Designing a minibinder against UPF0292 protein MA_4098

The target is UPF0292 protein MA_4098 from Methanosarcina acetivorans.

Target sequence: MTDIEIYRKRLERIEELLLELSEYSKKGAVIIVEGKRDILSMKRLGIDGNFELATRHSLFNFSERIAKLGCEVIILTDWDRRGDILATKLSEYFGNFGIKPELQIRNKLRLITQKEIKDVESLYTYVSKLRSKTGVSFDQEDNI

Starting binder sequence: EDINVKIFKNFTPKDQFEALFDIVPDGDSETFIKLARIPGIPSKIPEKFIEIMKKDFPKIYEIYLKIKAEQ

Predicted structure:
Amino acid sequence: MTDIEIYRKRLERIEELLLELSEYSKKGAVIIVEGKRDILSMKRLGIDGNFELATRHSLFNFSERIAKLGCEVIILTDWDRRGDILATKLSEYFGNFGIKPELQIRNKLRLITQKEIKDVESLYTYVSKLRSKTGVSFDQEDNI
Amino acid sequence: EDINVKIFKNFTPKDQFEALFDIVPDGDSETFIKLARIPGIPSKIPEKFIEIMKKDFPKIYEIYLKIKAEQ
């Protein structure tokens, strides 16, 4: 098995997650990130949506405001120590408001990428690196 | 409980094997050990994946064998 085959399959899995995220965004979902550089990274990946920046000062009040929007909620905080704490607290607060946020996209990205990156800000650069290594062919290969 | 273990337990079986497929080539022995010790995981790893570990990732393969023998 070649390194190109490994990275192509990883890129395919990441692209599937990005498509899923894009589908949520097209339906009006709110995407919660930690900073403006995360938004830039997502927009460069072709995801243009309703981004909200998590604030640590009053995370409960932030969560209440987002809950009142009545939209699907996607938690996309970084997968460093701070981002993990934010994801846990946000999920808890949204649960108290009767909302089940989408966390699985973040959690899959965490496991796929954690040896290389720990934040959303770096995701565009990482995907660009994978595209370069693999020749940017996303839909040509069968998994079998 | 380790955060990666907690996350992984909540995946579907398909997503679990895909995550293992990403972890093994990165040489992440520490994460692999934690996930492979989850009850039922070593016995459910597909034979094709075991063959890939044996051929291309011998250090991870030796760890897999040790964990499986402990169960």

All structures and effects on binding here are computed rather than measured, and they may be mistaken.

1. The starting binder is the first template, and this variant carries two mutations, Phe11 to Ser and Asp28 to Glu. Both lie in loops, where Phe11 rests against the target's Gln104, Asn107, Lys108 and Leu111, and Asp28 against its Lys115. The result is a large predicted loss, and the template stays. The binder can no longer be placed reliably on the target. Serine cannot cover the surface that a phenyl ring does, which is a plausible cause, though the two effects cannot be separated.

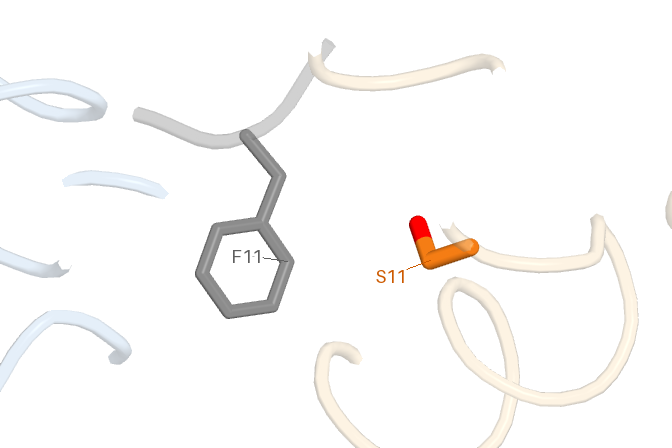
Phe11 to Ser, with the old binder laid onto the new pose and no target residue near enough to draw; in close-ups, old side chains are gray, new ones orange and target residues blue. Each close-up shows one of several predicted models, with close polar atoms joined by dashes; some don't hold up in repeat predictions, and the text doesn't count them.

2. Next come Ile3 to Glu and Asn10 to Thr in helix 1, with Pro39 to Lys in a loop. Ile3 grazes the target's Asp84 and Arg110, Asn10 makes a backbone hydrogen bond with target Gln104, and Pro39 has no lasting contact. Together they bring a predicted gain, and this variant becomes the template. Glu3 settles against Asp84 and Arg110, Thr10 hydrogen bonds to Gln104, and Lys39 stays out of the interface. The arginine may offset the repulsion between the two acids, but no single mutation can be credited.

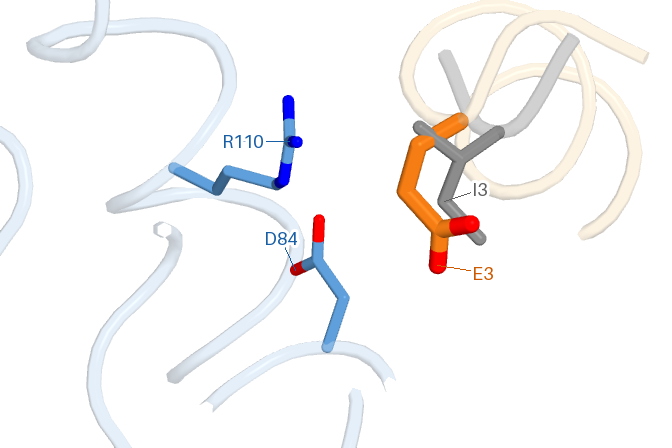
Ile3 to Glu, beside target Asp84 and Arg110.

3. Ile7 to Asn changes a helix 1 residue that lies against the target's Asn107 and Arg110. A predicted loss follows, so isoleucine is kept. Asn7 still touches Asn107 but no longer reaches Arg110. A small polar amide is probably a poorer partner than isoleucine for the carbon stem of an arginine.

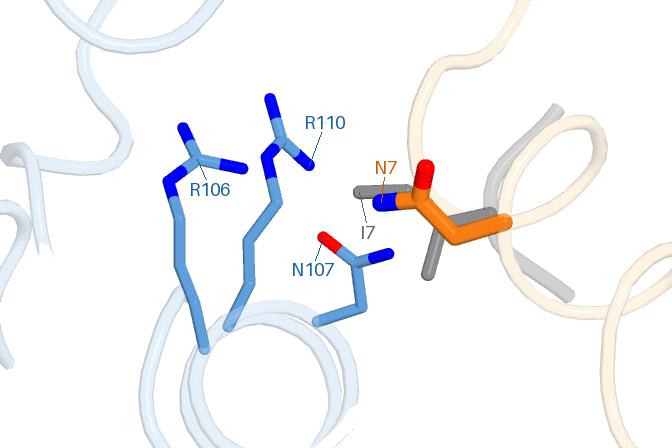
Ile7 to Asn, with target Arg106, Asn107 and Arg110.

4. Asp15 to Glu lengthens a helix 2 side chain that touches target Lys108 and forms a salt bridge with it. The predicted loss is large, and the template is unchanged. No dependable arrangement of the complex emerges. Since the charge is the same, the extra methylene may be awkward in this particular template, but there are no contacts to explain so large an effect.

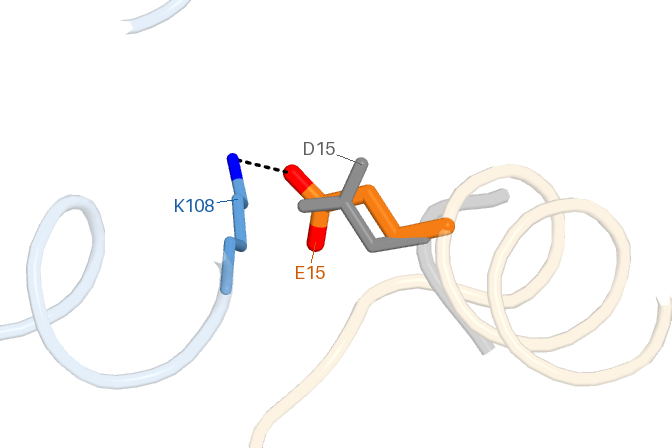
Asp15 to Glu, next to target Lys108.

5. Pro25 to Thr alters a helix 2 residue that leans on target Ile6. This gives a large predicted gain and a new template. Thr25 keeps the Ile6 contact and adds a hydrogen bond to target Arg10, while the binder's Asn4 regains one to target Gln114. Threonine offers a methyl group for packing and a hydroxyl for the arginine. Removing proline also restores a backbone NH, so some of the benefit may come from a more settled helix.

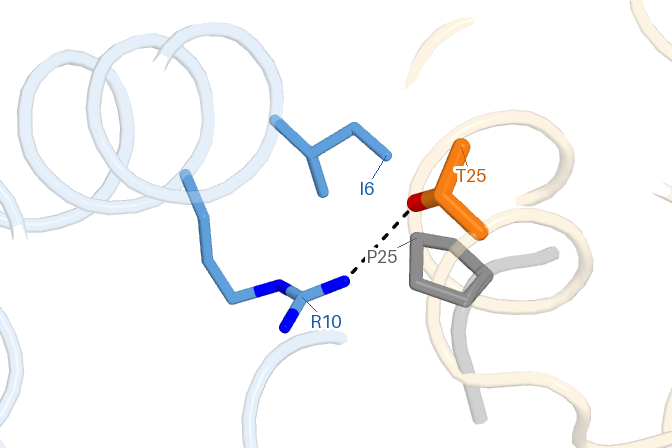
Pro25 to Thr, with target Ile6 and Arg10.

6. Asp15 to Gln puts a neutral amide in place of the acid that pairs with target Lys108. The variant shows a predicted loss and is set aside. Gln15 still lies against the lysine, but the salt bridge is gone, which suggests that the negative charge contributes something beyond simple contact.

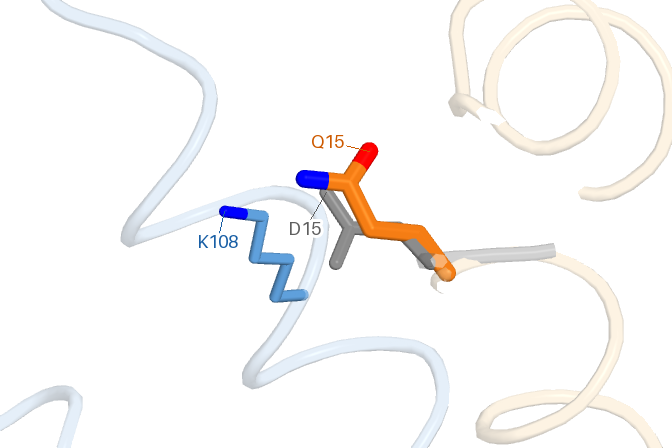
Asp15 to Gln, beside target Lys108.

7. Phe11 to His is paired with Thr25 to Val. Phe11 covers the target's Gln104, Asn107, Lys108 and Leu111, while Thr25 touches its Ile6 and hydrogen bonds to its Arg10. A large predicted loss leaves the template as it is. The binder's position on the target becomes uncertain. Histidine is more polar than phenylalanine and valine lacks threonine's hydroxyl, so either change, or both, could be responsible.

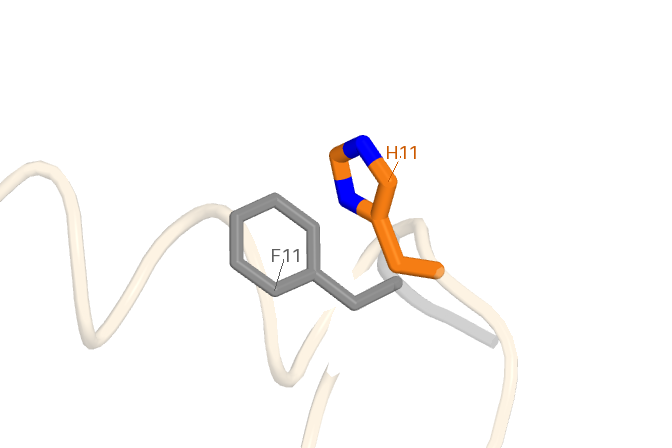
Phe11 to His, with the old binder overlaid on the new pose and no target residue close enough to show.

8. Asn4 to Gln extends a helix 1 residue that hydrogen bonds to the target's Arg110 and Gln114 and touches its Leu111. The outcome is a large predicted loss, and Asn4 remains. The modelled complex is too uncertain for contacts to be read. Hydrogen bonds depend on distance and angle, so moving the same amide out by one carbon may put it out of register with its partners.

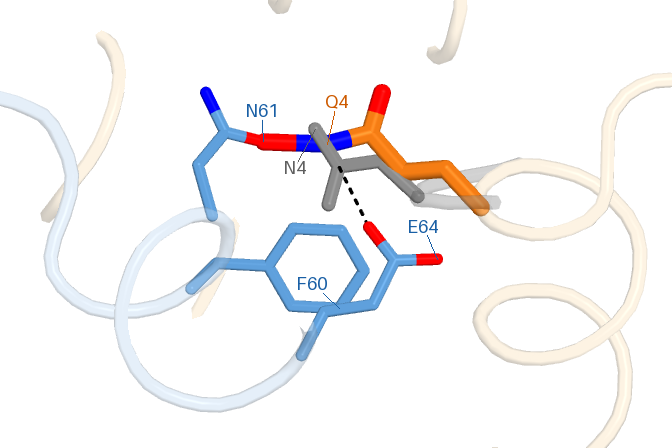
Asn4 to Gln, with the old binder laid onto the new pose and target Phe60, Asn61 and Glu64 drawn.

9. This variant combines Glu3 to Trp with Phe11 to Thr. Glu3 sits against the target's Asp84 and Arg110, and Phe11 against the target helix between Gln104 and Leu111. The pair produces a large predicted loss and is dropped. No clear binding mode is found. Threonine may leave the ring's patch uncovered, and tryptophan may crowd its neighbours, but their shares are unknown.

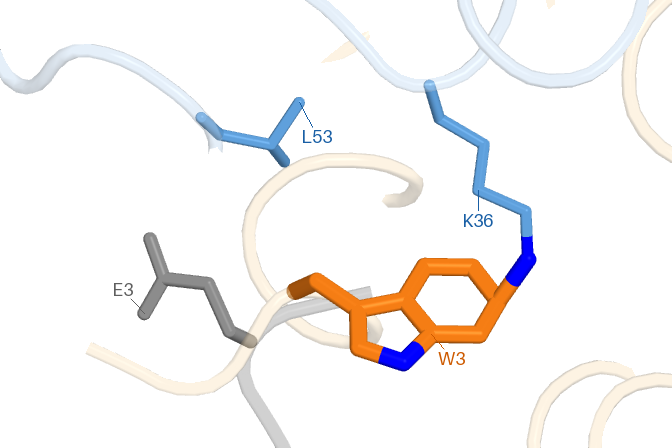
Glu3 to Trp, with the old binder superimposed on the new pose, near target Lys36 and Leu53.

10. Ile7 to Trp enlarges a residue that now contacts the target's Asn107 and Leu111. Here the predicted loss is large, so the template keeps Ile7. The binder has no well-defined placement, perhaps because an indole is too bulky for the space. Taken with the asparagine variant, this points to a need for a medium-sized nonpolar side chain.

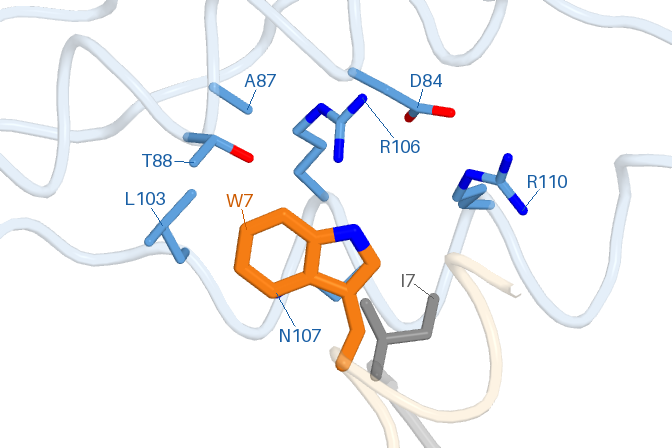
Ile7 to Trp, among target residues including Asp84, Leu103, Asn107 and Arg110.

11. Phe11 to Asn comes with Thr25 to Tyr. The first replaces the ring lying on target Leu111 and its neighbours, and the second replaces the partner of target Ile6 and Arg10. A large predicted loss results, and neither is kept. The complex has no trustworthy geometry. Every variant lacking Phe11 has behaved this way, which suggests that the ring is an anchor, although each also carries a second mutation.

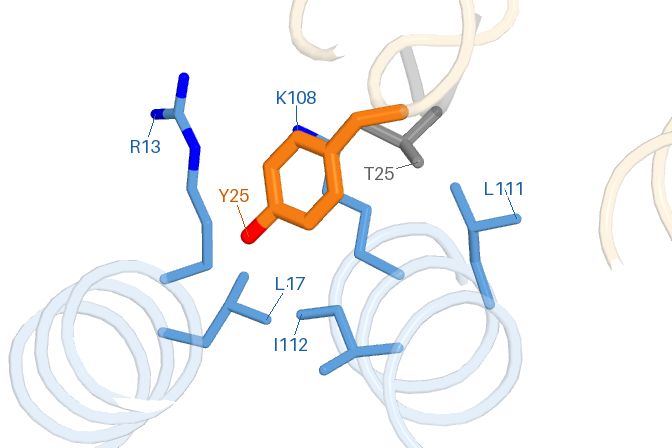
Thr25 to Tyr, with the old binder laid onto the new pose and target Arg13, Leu17, Lys108, Leu111 and Ile112 drawn.

12. Asp15 to Val swaps the salt bridge partner of target Lys108 for a branched hydrocarbon. The change brings a large predicted loss and is discarded. Val15 touches the lysine without pairing with its charge, and the binder's Asp22 and Thr25 lose their hydrogen bonds to target Arg10. Valine suits helices less well than glutamine does, so it may disturb the seating of helix 2 as well as removing the charge.

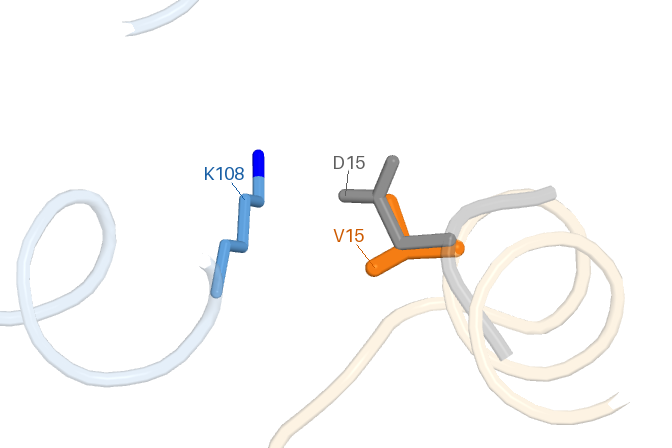
Asp15 to Val, with target Lys108.

13. Phe8 to Trp widens a helix 1 ring that rests on target Leu111. The template stands, as the variant suffers a large predicted loss. Trp8 makes no consistent contact with the target, and the hydrogen bonds from binder Asp22 and Thr25 to target Arg10 disappear. The larger ring probably cannot occupy phenylalanine's place and may shift the helices around it.

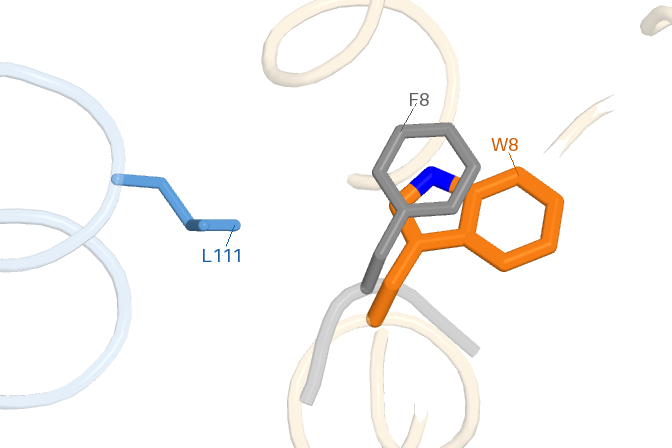
Phe8 to Trp, beside target Leu111.

14. Phe8 to Leu is combined with Asp22 to Phe. Phe8 touches target Leu111, while Asp22, in helix 2, forms salt bridges with target Arg10 and Arg13 and a backbone hydrogen bond with Arg10. The net effect is a predicted loss, and the variant is not adopted. Phe22 spreads over the target's Lys9, Arg10, Arg13 and Ile112, but Leu8 has no stable contact, and binder Asn4 and Ile7 both leave Leu111. A looser helix 1 may outweigh the new packing, though the lost salt bridges could also matter.

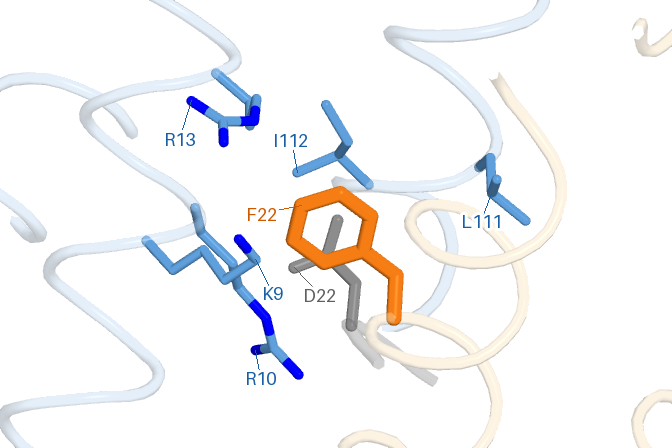
Asp22 to Phe, with target Lys9, Arg10, Arg13, Leu111 and Ile112.

15. Asp28 to Asn neutralizes a loop residue that, in this template, hydrogen bonds to target Gln114. It yields a predicted gain and is carried forward. Asn28 lies against target Lys115 instead. Elsewhere, binder Asp22 packs against target Arg13, and binder Asp26 loses its salt bridge to target Arg10. These contacts do not readily explain the gain, though less crowding of negative charge in this acidic stretch of the binder is one possibility.

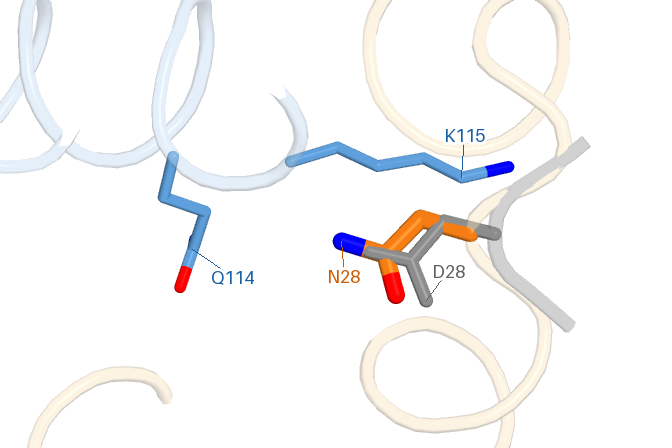
Asp28 to Asn, near target Gln114 and Lys115.

16. Asp15 to Glu is now paired with Ala36 to Leu. Asp15 holds its salt bridge to target Lys108, and Ala36, in helix 3, has no regular contact with the target. Predicted binding is essentially unchanged, so the template stays. Glu15 preserves the salt bridge, and Leu36 remains off the interface. The contrast with variant 4 suggests that tolerance for the longer acid depends on the rest of the binder.

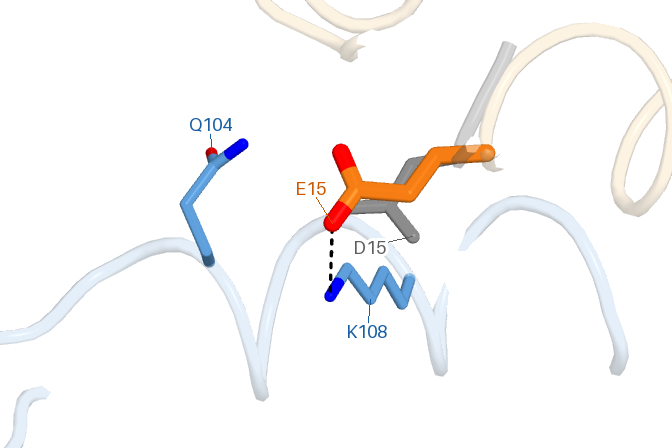
Asp15 to Glu, with target Gln104 and Lys108.

17. Asp15 to Trp places an aromatic side chain where the acid meets target Lys108. There is a large predicted loss, and the mutation is left behind. Trp15 reaches the target's Arg13, Leu17, Lys108 and Ile112, but the salt bridge vanishes, as does the backbone hydrogen bond between binder Asp22 and target Arg10. Wider contact apparently cannot replace the charge pair, in keeping with the glutamine and valine variants.

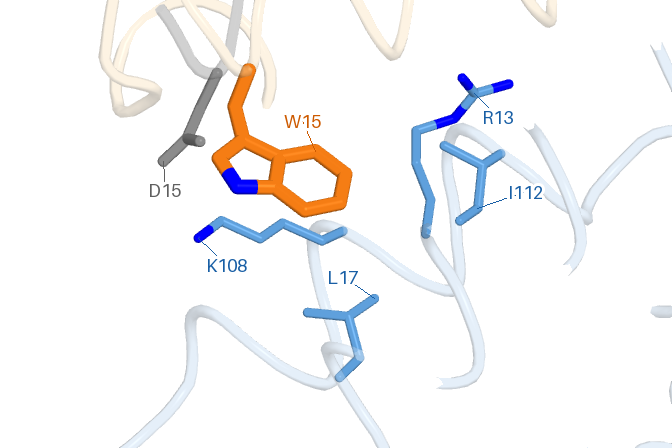
Asp15 to Trp, among target Arg13, Leu17, Lys108 and Ile112.

18. Asp15 to Glu and Asp22 to Phe are made together. Asp15 pairs with target Lys108, while Asp22 touches target Arg13 and Ile112, with a salt bridge to Arg13 and a backbone hydrogen bond to target Arg10. A predicted gain makes this variant the template. Glu15 retains its salt bridge, and Phe22 keeps the backbone bond while covering the target's Lys9, Arg10, Arg13 and Ile112. The binder's Glu18 and Asp26 gain salt bridges to Arg13 and Arg10, respectively. The ring plausibly packs along the stems of the basic residues while nearby acids satisfy their charged tips, although neither mutation is tested alone on this template.

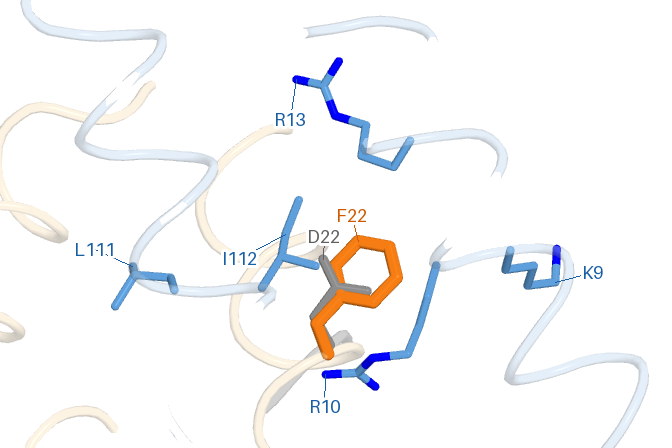
Asp22 to Phe, beside target Lys9, Arg10, Arg13, Leu111 and Ile112.

19. Ala19 to Val enlarges a helix 2 residue that touches target Leu111. The predicted gain is slight, and the mutation joins the template. Val19 contacts the same leucine, perhaps filling the space beside it a little more snugly. Binder Thr25 loses its hydrogen bond to target Arg10, so that bond appears dispensable in this setting.

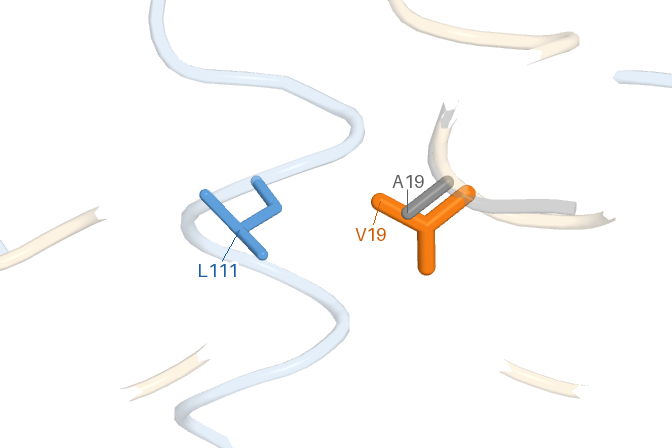
Ala19 to Val, next to target Leu111.

Variant 19 is the best design overall, with a large predicted gain over the start and a confidently modelled interface. It carries Ile3 to Glu, Asn10 to Thr, Asp15 to Glu, Ala19 to Val, Asp22 to Phe, Pro25 to Thr, Asp28 to Asn and Pro39 to Lys.

Final binder sequence: EDENVKIFKTFTPKEQFEVLFFIVTDGNSETFIKLARIKGIPSKIPEKFIEIMKKDFPKIYEIYLKIKAEQ

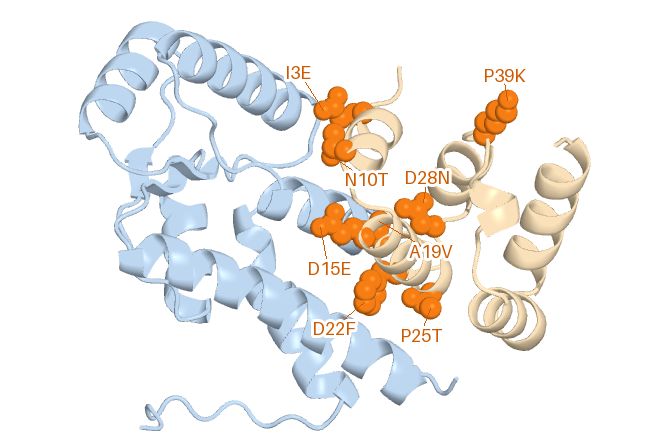
The whole final complex, with the target pale blue, the binder pale orange and side chains that differ from the start shown as orange spheres.

Against this target, the predictions favor closely fitted nonpolar side chains around its Leu111, supplied by the binder's Ile7, Phe8, Phe11 and Val19. Beside them, they favor the short amide of binder Asn4, which hydrogen bonds to target Arg110 and Gln114. The target's basic residues are met by acids, with binder position 15 facing Lys108, position 18 facing Arg13 and position 26 facing Arg10. Of these, only position 15 is tested, and it takes aspartate or, in some backgrounds, glutamate.

The predictions also prefer threonine to proline at binder position 25, against target Ile6, and asparagine to aspartate at position 28, against target Lys115. Phenylalanine at binder position 22 is favored in the company of Glu15 and an intact Phe8. The changes to avoid are removing the charge at position 15, lengthening Asn4, making position 7 polar, putting tryptophan at position 7 or 8 and, on the evidence of paired mutations, replacing Phe11 with a smaller or more polar residue.